# Fitting a nanobody to a helical face of Avd

The site on Avd, a protein of bacterial diversity-generating retroelements, posed a mixed chemical problem. Its helices displayed leucines, isoleucines and tyrosines among acidic and basic side chains, so a binder had to cover greasy surface without leaving buried charges unpaired. All structures and binding outcomes here were computed, and none was measured.

Target sequence: MSNKEIKIIPVLYDLILWYSPKISQYPKKFKYTIGDRITNSMLEILETVIEAKYSSDQKSDFLRKANLHLEKLRFLVRLSKDLQCISIKSFEYAANKINEIGRMIGGWEKYSRQKENGQKI

Starting nanobody: DVQLVESGGGVVQPGGSLRLSCVASGYTFSKPLMGWYRQAPGKEREKVAHILGNGFTSYADSAKGRFTISRDESKNTVYLQMNSLRPEDTAAYYCRAIDVKKEAFYWGQGTLVTVSS

Here is the predicted structure of the unmutated complex.
């Protein structure tokens, strides 16, 4: 439980720091559109995961919200590769990290939902 | 225990400028993620600008081209320079830090900005 929470936040923060200079290299027409949306999605995931950590009874709701933002991020990163804003190598690294984060969010959401439902009755 | 203190708010005419300051204390500065948020009466709190530990900045669409976030690490201070202010910028402005090591948010108390004739 706490180990999964610890892993998500450091892994996500490292991804944010790794990705931000890539956005600086986007062609100007994509930097302030697609690039900004990627930045906002990564920050939203981080914030929502921290909110989930501190929620007593709505963890699964926050984690489902974080997963929706992660799906948007996954699409925008693939779009960035298709528009040649990032290399295939950078895309593969980012996609692998997004999948790793997604598995951690999904596992934590399932655990939290089962625990929350078990405390109903 | 982290404390954030905002200052620099006030009343200003449309088209005017203000510089907000956020002084941090009790914070271990190993690359904090800092940001400015605002909340107008009757509206949800919204993001304005962020600055990452590596210096990369990000802005909401409403702030691009008019607002600049910056950091002075020697003073443990984050700034928001607001130019070309509009009545719709009227809000309480909040500084927020994410301490990634502690995995926690820290909020300031806010500083009020009023843009009116």
């Amino acid at each position: 439980m706490s180990n999964k929470e610890i892993k998500i936040i450091p892994v996500l923060y490292d991804l944010i720091l790794w990705y931000s200079p890539k956005i600086s290299q986007y062609p100007k027409k994509f930097k302030y559109t697609i690039g900004d949306r990627i930045t906002n999605s990564m920050l939203e995931i981080l914030e929502t995961v921290i909110e989930a950590k501190y929620s007593s009874d709505q963890k699964s709701d926050f984690l489902r919200k974080a997963n929706l933002h992660l799906e948007k991020l996954r699409f925008l990163v693939r779009l960035s590769k298709d528009l040649q804003c990032i290399s295939i190598k950078s895309f593969e690294y980012a996609a692998n990290k997004i999948n790793e984060i997604g598995r951690m969010i999904g596992g934590w959401e399932k655990y939290s939902r089962q625990k929350e439902n078990g405390q109903k009755i | 225990d982290v404390q954030l203190v905002e200052s620099g708010g006030g009343v200003v005419q449309p088209g005017g400028s203000l510089r907000l300051s956020c002084v941090a204390s009790g914070y271990t500065f190993s690359k904090p993620l800092m940001g400015w948020y605002r909340q107008a009466p009757g509206k949800e709190r919204e993001k304005v600008a962020h600055i990452l530990g590596n210096g990369f900045t990000s802005y909401a669409d409403s702030a691009k081209g008019r607002f600049t976030i910056s950091r002075d690490e020697s003073k443990n201070t984050v700034y928001l320079q607001m130019n070309s202010l509009r009545p719709e910028d009227t809000a309480a402005y909040y500084c927020r830090a994410i301490d990634v090591k502690k995995e926690a948010f820290y909020w300031g108390q806010g500083t009020l900005v009023t843009v009116s004739s």

Numbering is sequential along each chain and follows no antibody scheme.

## Round 1: p.Phe29Val/p.Ser58Ala/p.Arg96Lys

In the starting binder, Phe29 in CDR1 had no steady target contact, Ser58 in CDR2 lay against target Thr39, and Arg96 in CDR3 both packed and paired its charge with target Glu47. In the presence of these mutations, predicted binding appeared enhanced, and all three were carried forward.

Ala58 still touched Thr39, and Lys96 kept just the salt bridge. Elsewhere, binder Lys47 reached target Leu43, the backbone of binder Tyr59 hydrogen-bonded to target Asn40, and binder Asp61 paired with target Arg37. The nanobody may have seated more closely, but no single mutation could be credited.

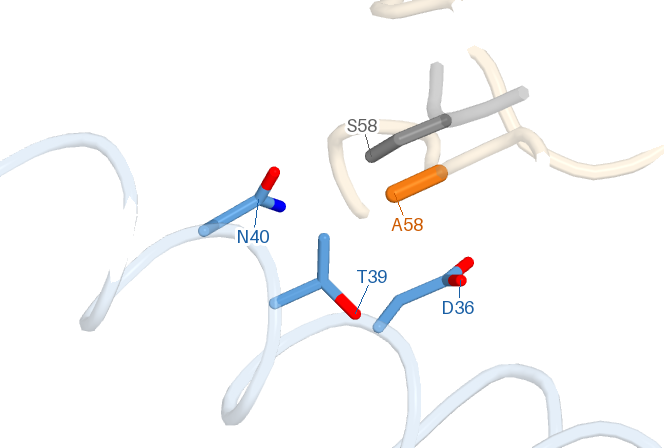
Close-up of p.Ser58Ala, with the old side chain gray, the new one orange, and target Asp36, Thr39 and Asn40 blue. Only one of the repeated predictions is pictured each time, with dashes for its possible hydrogen bonds; the discussion ignores those that don't recur across predictions.

## Round 2: p.Leu33Asp/p.Ile98Thr/p.Phe105Leu

Leu33 in CDR1 touched target Tyr13 and Leu43. In CDR3, Ile98 met target Glu47, and Phe105 spanned target Glu47, Ile50 and Glu51. When these mutations went into the binder, predicted affinity fell sharply.

No reliable binding pose emerged, leaving no contacts to interpret. Putting aspartate against a hydrophobic patch was one plausible cost.

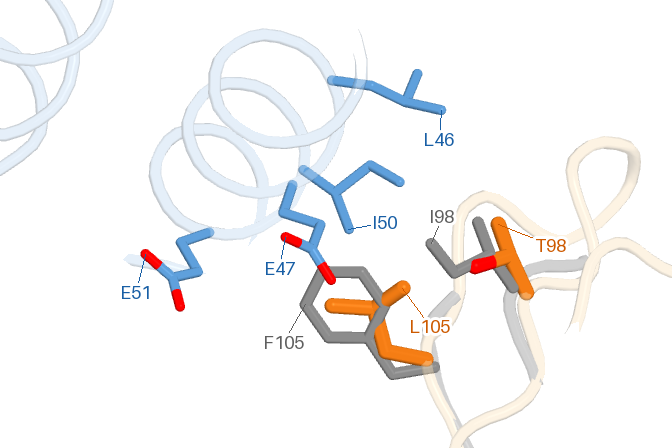
The p.Phe105Leu/p.Ile98Thr mutations, overlaid on the earlier pose beside target Leu46, Glu47, Ile50 and Glu51.

## Round 3: p.Lys96His/p.Ala104Met/p.Phe105Asn

Binder Lys96 paired with target Glu47, Ala104 grazed target Ile50 and Tyr54, and Phe105 covered target Glu47, Ile50 and Glu51. For this combination, computed binding was lower.

His96 touched Glu47 without a salt bridge, and Met104 rested on Tyr54. Asn105 kept Glu47 and Ile50 and hydrogen-bonded to the Glu47 backbone, but lost Glu51. The missing charge pair may have outweighed the additions, though its effect was not isolated.

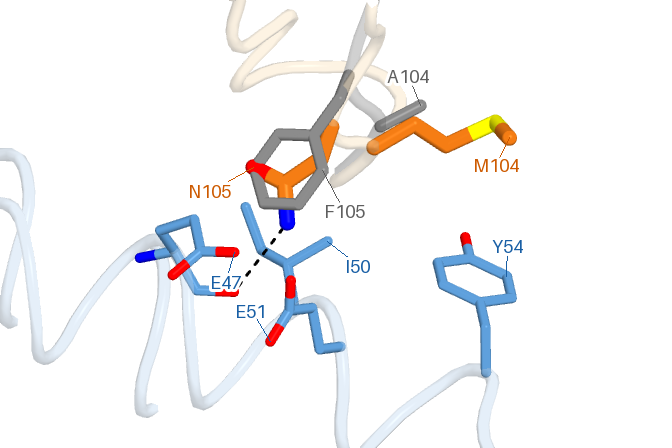
The p.Phe105Asn/p.Ala104Met mutations with target Glu47, Ile50, Glu51 and Tyr54.

## Round 4: p.Phe105Met

The binder's Phe105 ring lay across target Glu47, Ile50 and Glu51. The predicted effect of p.Phe105Met was neutral for binding, and phenylalanine stayed.

Methionine reached the same residues, suggesting that this position did not require an aromatic ring.

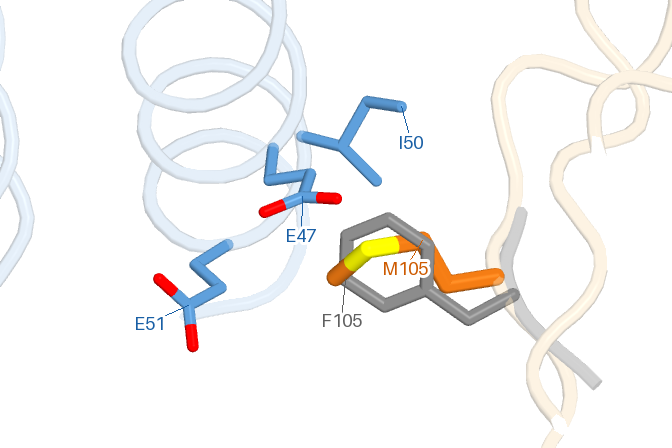
The p.Phe105Met mutation with target Glu47, Ile50 and Glu51.

## Round 5: p.Leu52Pro/p.Ala104Val/p.Phe105Ile

Leu52 in CDR2 pressed on target Ile16, while binder Ala104 and Phe105 sat along the target helix from Glu47 to Tyr54. In the presence of these mutations, modelled binding appeared greatly diminished.

Pro52 held no steady contact, Val104 only brushed the target, and Ile105 missed Glu51. Binder Asn54 also lost its hydrogen bond to target Ser20. Proline may have distorted CDR2, and the branched CDR3 replacements could have added to the cost.

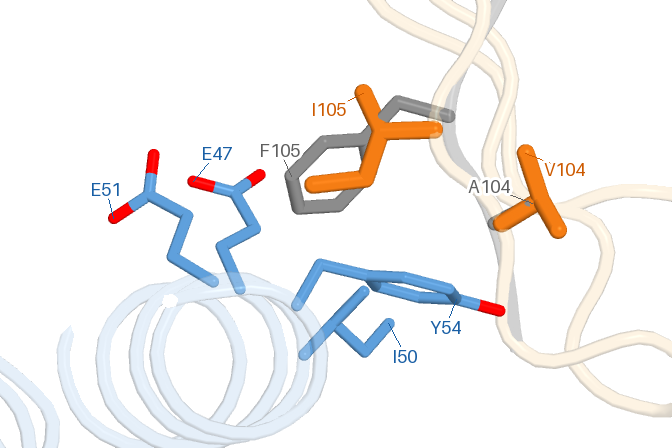
The p.Phe105Ile/p.Ala104Val mutations with target Glu47, Ile50, Glu51 and Tyr54.

## Round 6: p.Phe105Val

Binder Phe105, over target Glu47, Ile50 and Glu51, was changed alone. When valine went in, predicted affinity fell steeply.

Val105 retained only Ile50. Valine branches right beside the backbone, and that shape may have suited the position poorly, so the lost contacts were not necessarily the cause.

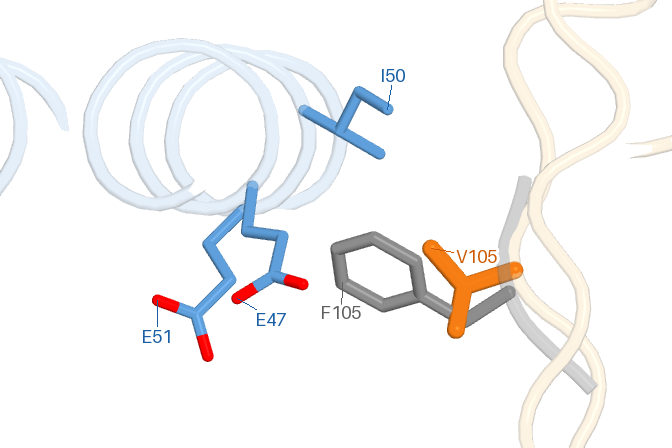
The p.Phe105Val mutation with target Glu47, Ile50 and Glu51.

## Round 7: p.Ala58Thr

Binder Ala58 sat against target Thr39. For p.Ala58Thr, computed binding was steady, and alanine was retained.

Thr58 kept that contact and hydrogen-bonded to target Asn40, but the bond from binder Tyr59 to Asn40 disappeared amid other packing shifts. The new hydrogen bond probably just replaced an existing one.

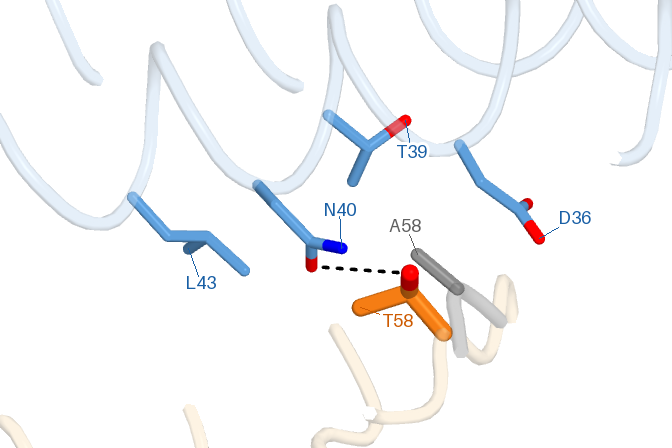
The p.Ala58Thr mutation with target Asp36, Thr39, Asn40 and Leu43.

## Round 8: p.Phe56Arg

Phe56 in CDR2 covered target Ser20, Pro21 and Ser24. The predicted effect of p.Phe56Arg was unfavorable for binding.

Arg56 touched only Ser20. These small, uncharged residues likely suited a flat ring better than a flexible cation, to which they offered no countercharge.

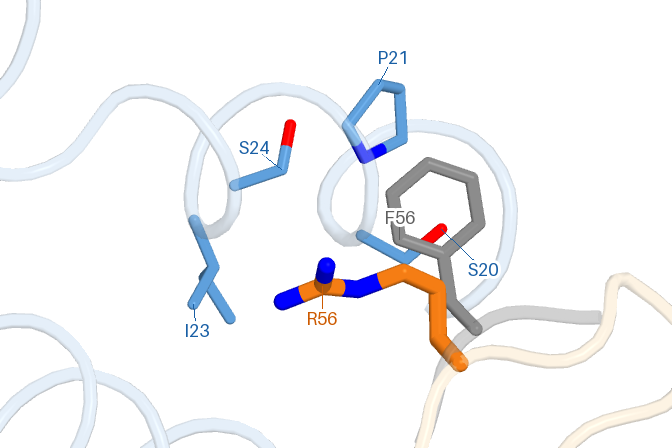
The p.Phe56Arg mutation with target Ser20, Pro21, Ile23 and Ser24.

## Round 9: p.Asn54Ser

Asn54 in CDR2 leaned on target Leu17 and hydrogen-bonded to target Ser20. In the presence of p.Asn54Ser, predicted binding appeared diminished.

Ser54 made no lasting contact. Although still polar, it was probably too short to reach the amide's partners.

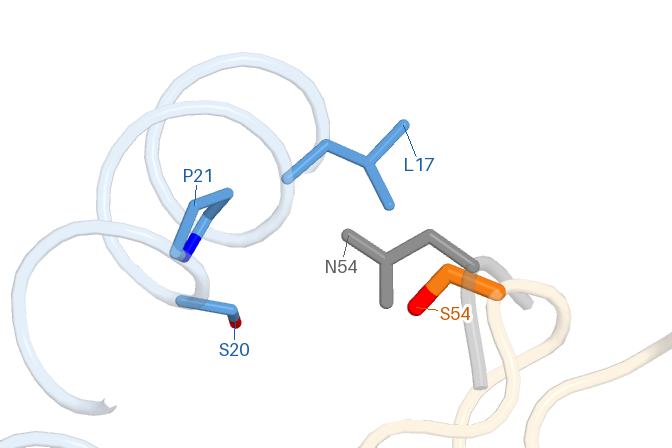
The p.Asn54Ser mutation with target Leu17, Ser20 and Pro21.

## Round 10: p.Phe105Ser

This mutation removed the binder ring covering target Glu47, Ile50 and Glu51. When serine went in, predicted affinity held, and the best design so far kept phenylalanine.

Ser105 merely skimmed Ile50, while binder Ile98 shifted from Glu47 onto Ile50, perhaps compensating. Serine gave up more contact than valine yet fared much better, which pointed to shape as valine's problem.

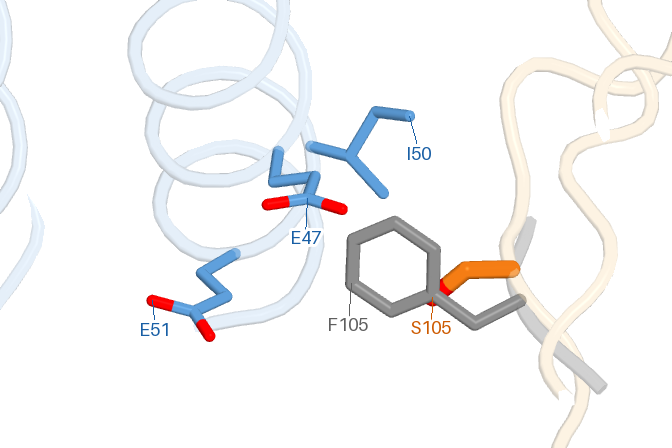
The p.Phe105Ser mutation with target Glu47, Ile50 and Glu51.

## Round 11: p.Gly53Arg/p.Glu103Tyr/p.Phe105Tyr

Gly53 in CDR2 grazed target Tyr13. In CDR3, Glu103 touched target Ile9, formed a salt bridge with target Lys53 and bonded through its backbone to target Tyr54, while Phe105 covered its usual patch. For this combination, modelled binding was far lower.

Tyr103 added target Ile6 and Pro10 but lost the salt bridge, Tyr105 lost target Glu47, and Arg53 still hardly met Tyr13. The contacts did not explain so large a drop, although a bulky cation replacing glycine might have strained the loop.

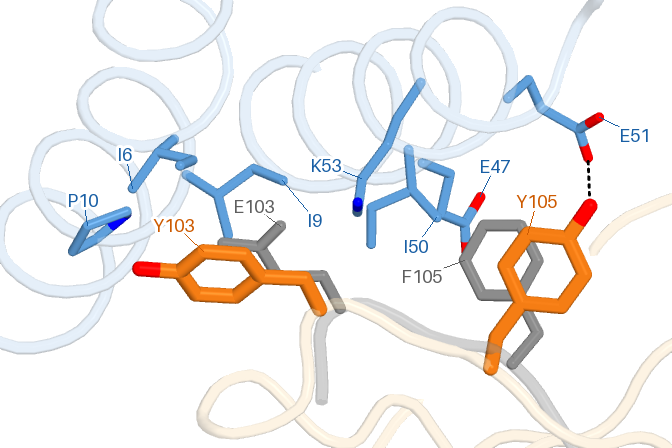
The p.Glu103Tyr/p.Phe105Tyr mutations with target Ile6, Ile9, Pro10, Glu47, Ile50, Glu51 and Lys53.

## Round 12: p.Glu103Ile

Binder Glu103 lay against target Ile9 and paired with target Lys53. The computed effect of p.Glu103Ile was neutral for binding, so glutamate remained.

Ile103 touched both residues, added target Ile50 and preserved the backbone bond to target Tyr54. Hydrophobic packing apparently made up for the salt bridge.

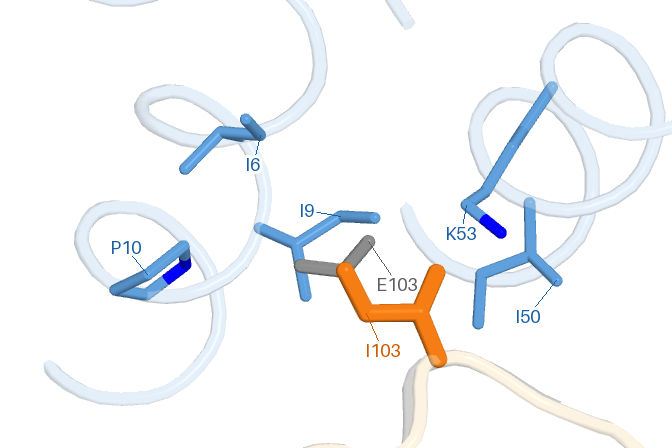
The p.Glu103Ile mutation with target Ile6, Ile9, Pro10, Ile50 and Lys53.

## Round 13: p.Gly53Pro

Binder Gly53 had only a glancing contact with target Tyr13. In the presence of p.Gly53Pro, predicted binding appeared enhanced, and the mutation joined the best design so far.

Pro53 settled against target Tyr13 and Leu17. Its compact ring offered nonpolar surface and may also have held CDR2 in a suitable conformation.

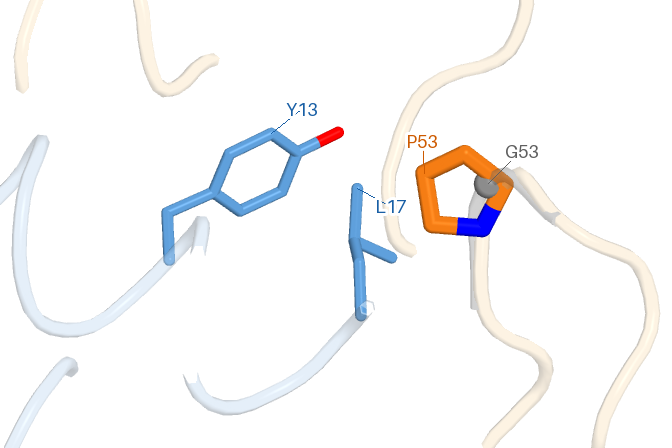
The p.Gly53Pro mutation with target Tyr13 and Leu17.

## Round 14: p.Thr28Pro

Thr28 in CDR1 had no steady contact with Avd. When proline went in, predicted affinity rose, and this mutation was also kept.

Pro28 made no steady contact either. Binder Leu33 traded target Leu43 for Tyr13, binder Phe105 gained packing against target Glu47, and binder Ile98 left target Leu46. An indirect effect on loop shape was plausible, but these shifts gave no clear explanation.

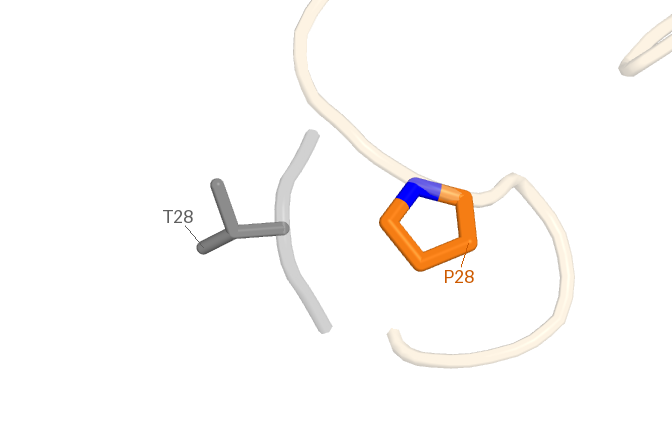
The p.Thr28Pro mutation, with the old binder overlaid on the new pose and no target residue near enough to draw.

## Round 15: p.Ile98Gly

Binder Ile98 rested against target Glu47. For p.Ile98Gly, computed binding was lower.

Gly98 lost that contact, and binder Phe105 let go of target Glu51. Removing the side chain probably cost packing and loosened CDR3.

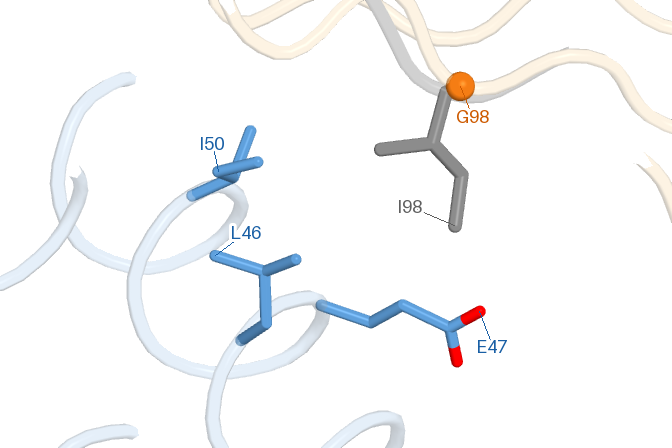
The p.Ile98Gly mutation with target Leu46, Glu47 and Ile50.

## Round 16: p.Lys31Asn/p.Pro53Arg/p.Ile98Glu

In the binder, Lys31 brushed target Tyr13, Pro53 now only lightly touched target Tyr13 and Leu17, and Ile98 met target Glu47. The predicted effect of these mutations was strongly unfavorable for binding.

The variant could not be placed on Avd with confidence. Repulsion between binder Glu98 and target Glu47 was a reasonable suspect, as was losing the proline.

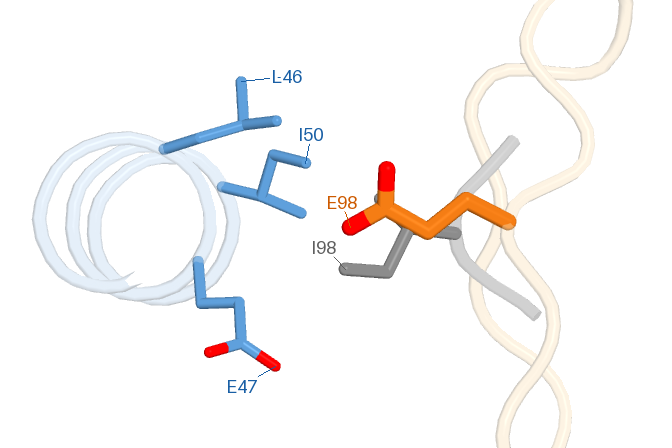
The p.Ile98Glu mutation, overlaid on the earlier pose beside target Leu46, Glu47 and Ile50.

## The resulting design: p.Thr28Pro/p.Phe29Val/p.Gly53Pro/p.Ser58Ala/p.Arg96Lys

The best design overall came from round 14. Its predicted binding was far better than that of the starting nanobody, and its interface was modelled with confidence.

Final sequence: DVQLVESGGGVVQPGGSLRLSCVASGYPVSKPLMGWYRQAPGKEREKVAHILPNGFTAYADSAKGRFTISRDESKNTVYLQMNSLRPEDTAAYYCKAIDVKKEAFYWGQGTLVTVSS

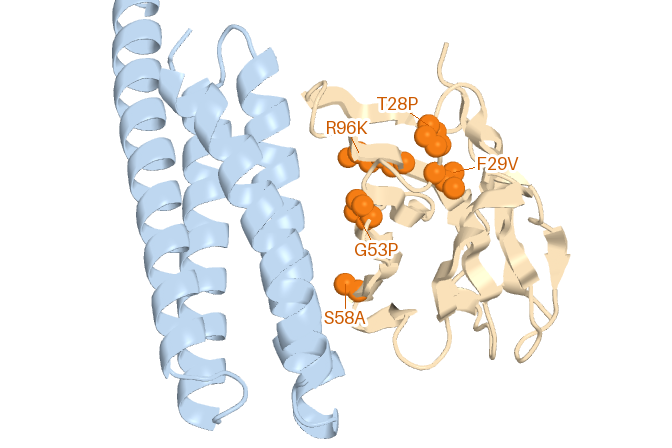
The whole final complex, with Avd pale blue, the binder pale orange, and side chains that differ from the start as orange spheres.

## What Avd wanted from a binder

The predictions favored cations and a hydrogen-bond donor around target Glu47, supplied by binder Lys47, Lys96 and Tyr37, with hydrophobic Ile98 alongside. In CDR2 they favored Leu52 against target Ile16, a proline at 53, an amide at 54 reaching target Ser20, a ring at 56 and a small residue at 58. In CDR1, proline at 28 helped without steady contact, and nonpolar Leu33 met target Tyr13.

Two binder positions were more permissive. Position 103 accepted glutamate or isoleucine, both keeping the backbone bond to target Tyr54, and 105 accepted phenylalanine, methionine or serine.

The predictions argued most directly against valine at binder position 105, serine at 54, arginine at 56 and glycine at 98. Acids at 33 or 98, proline at 52, arginine at 53 and histidine at 96 also looked worth avoiding, although each was seen only alongside other mutations.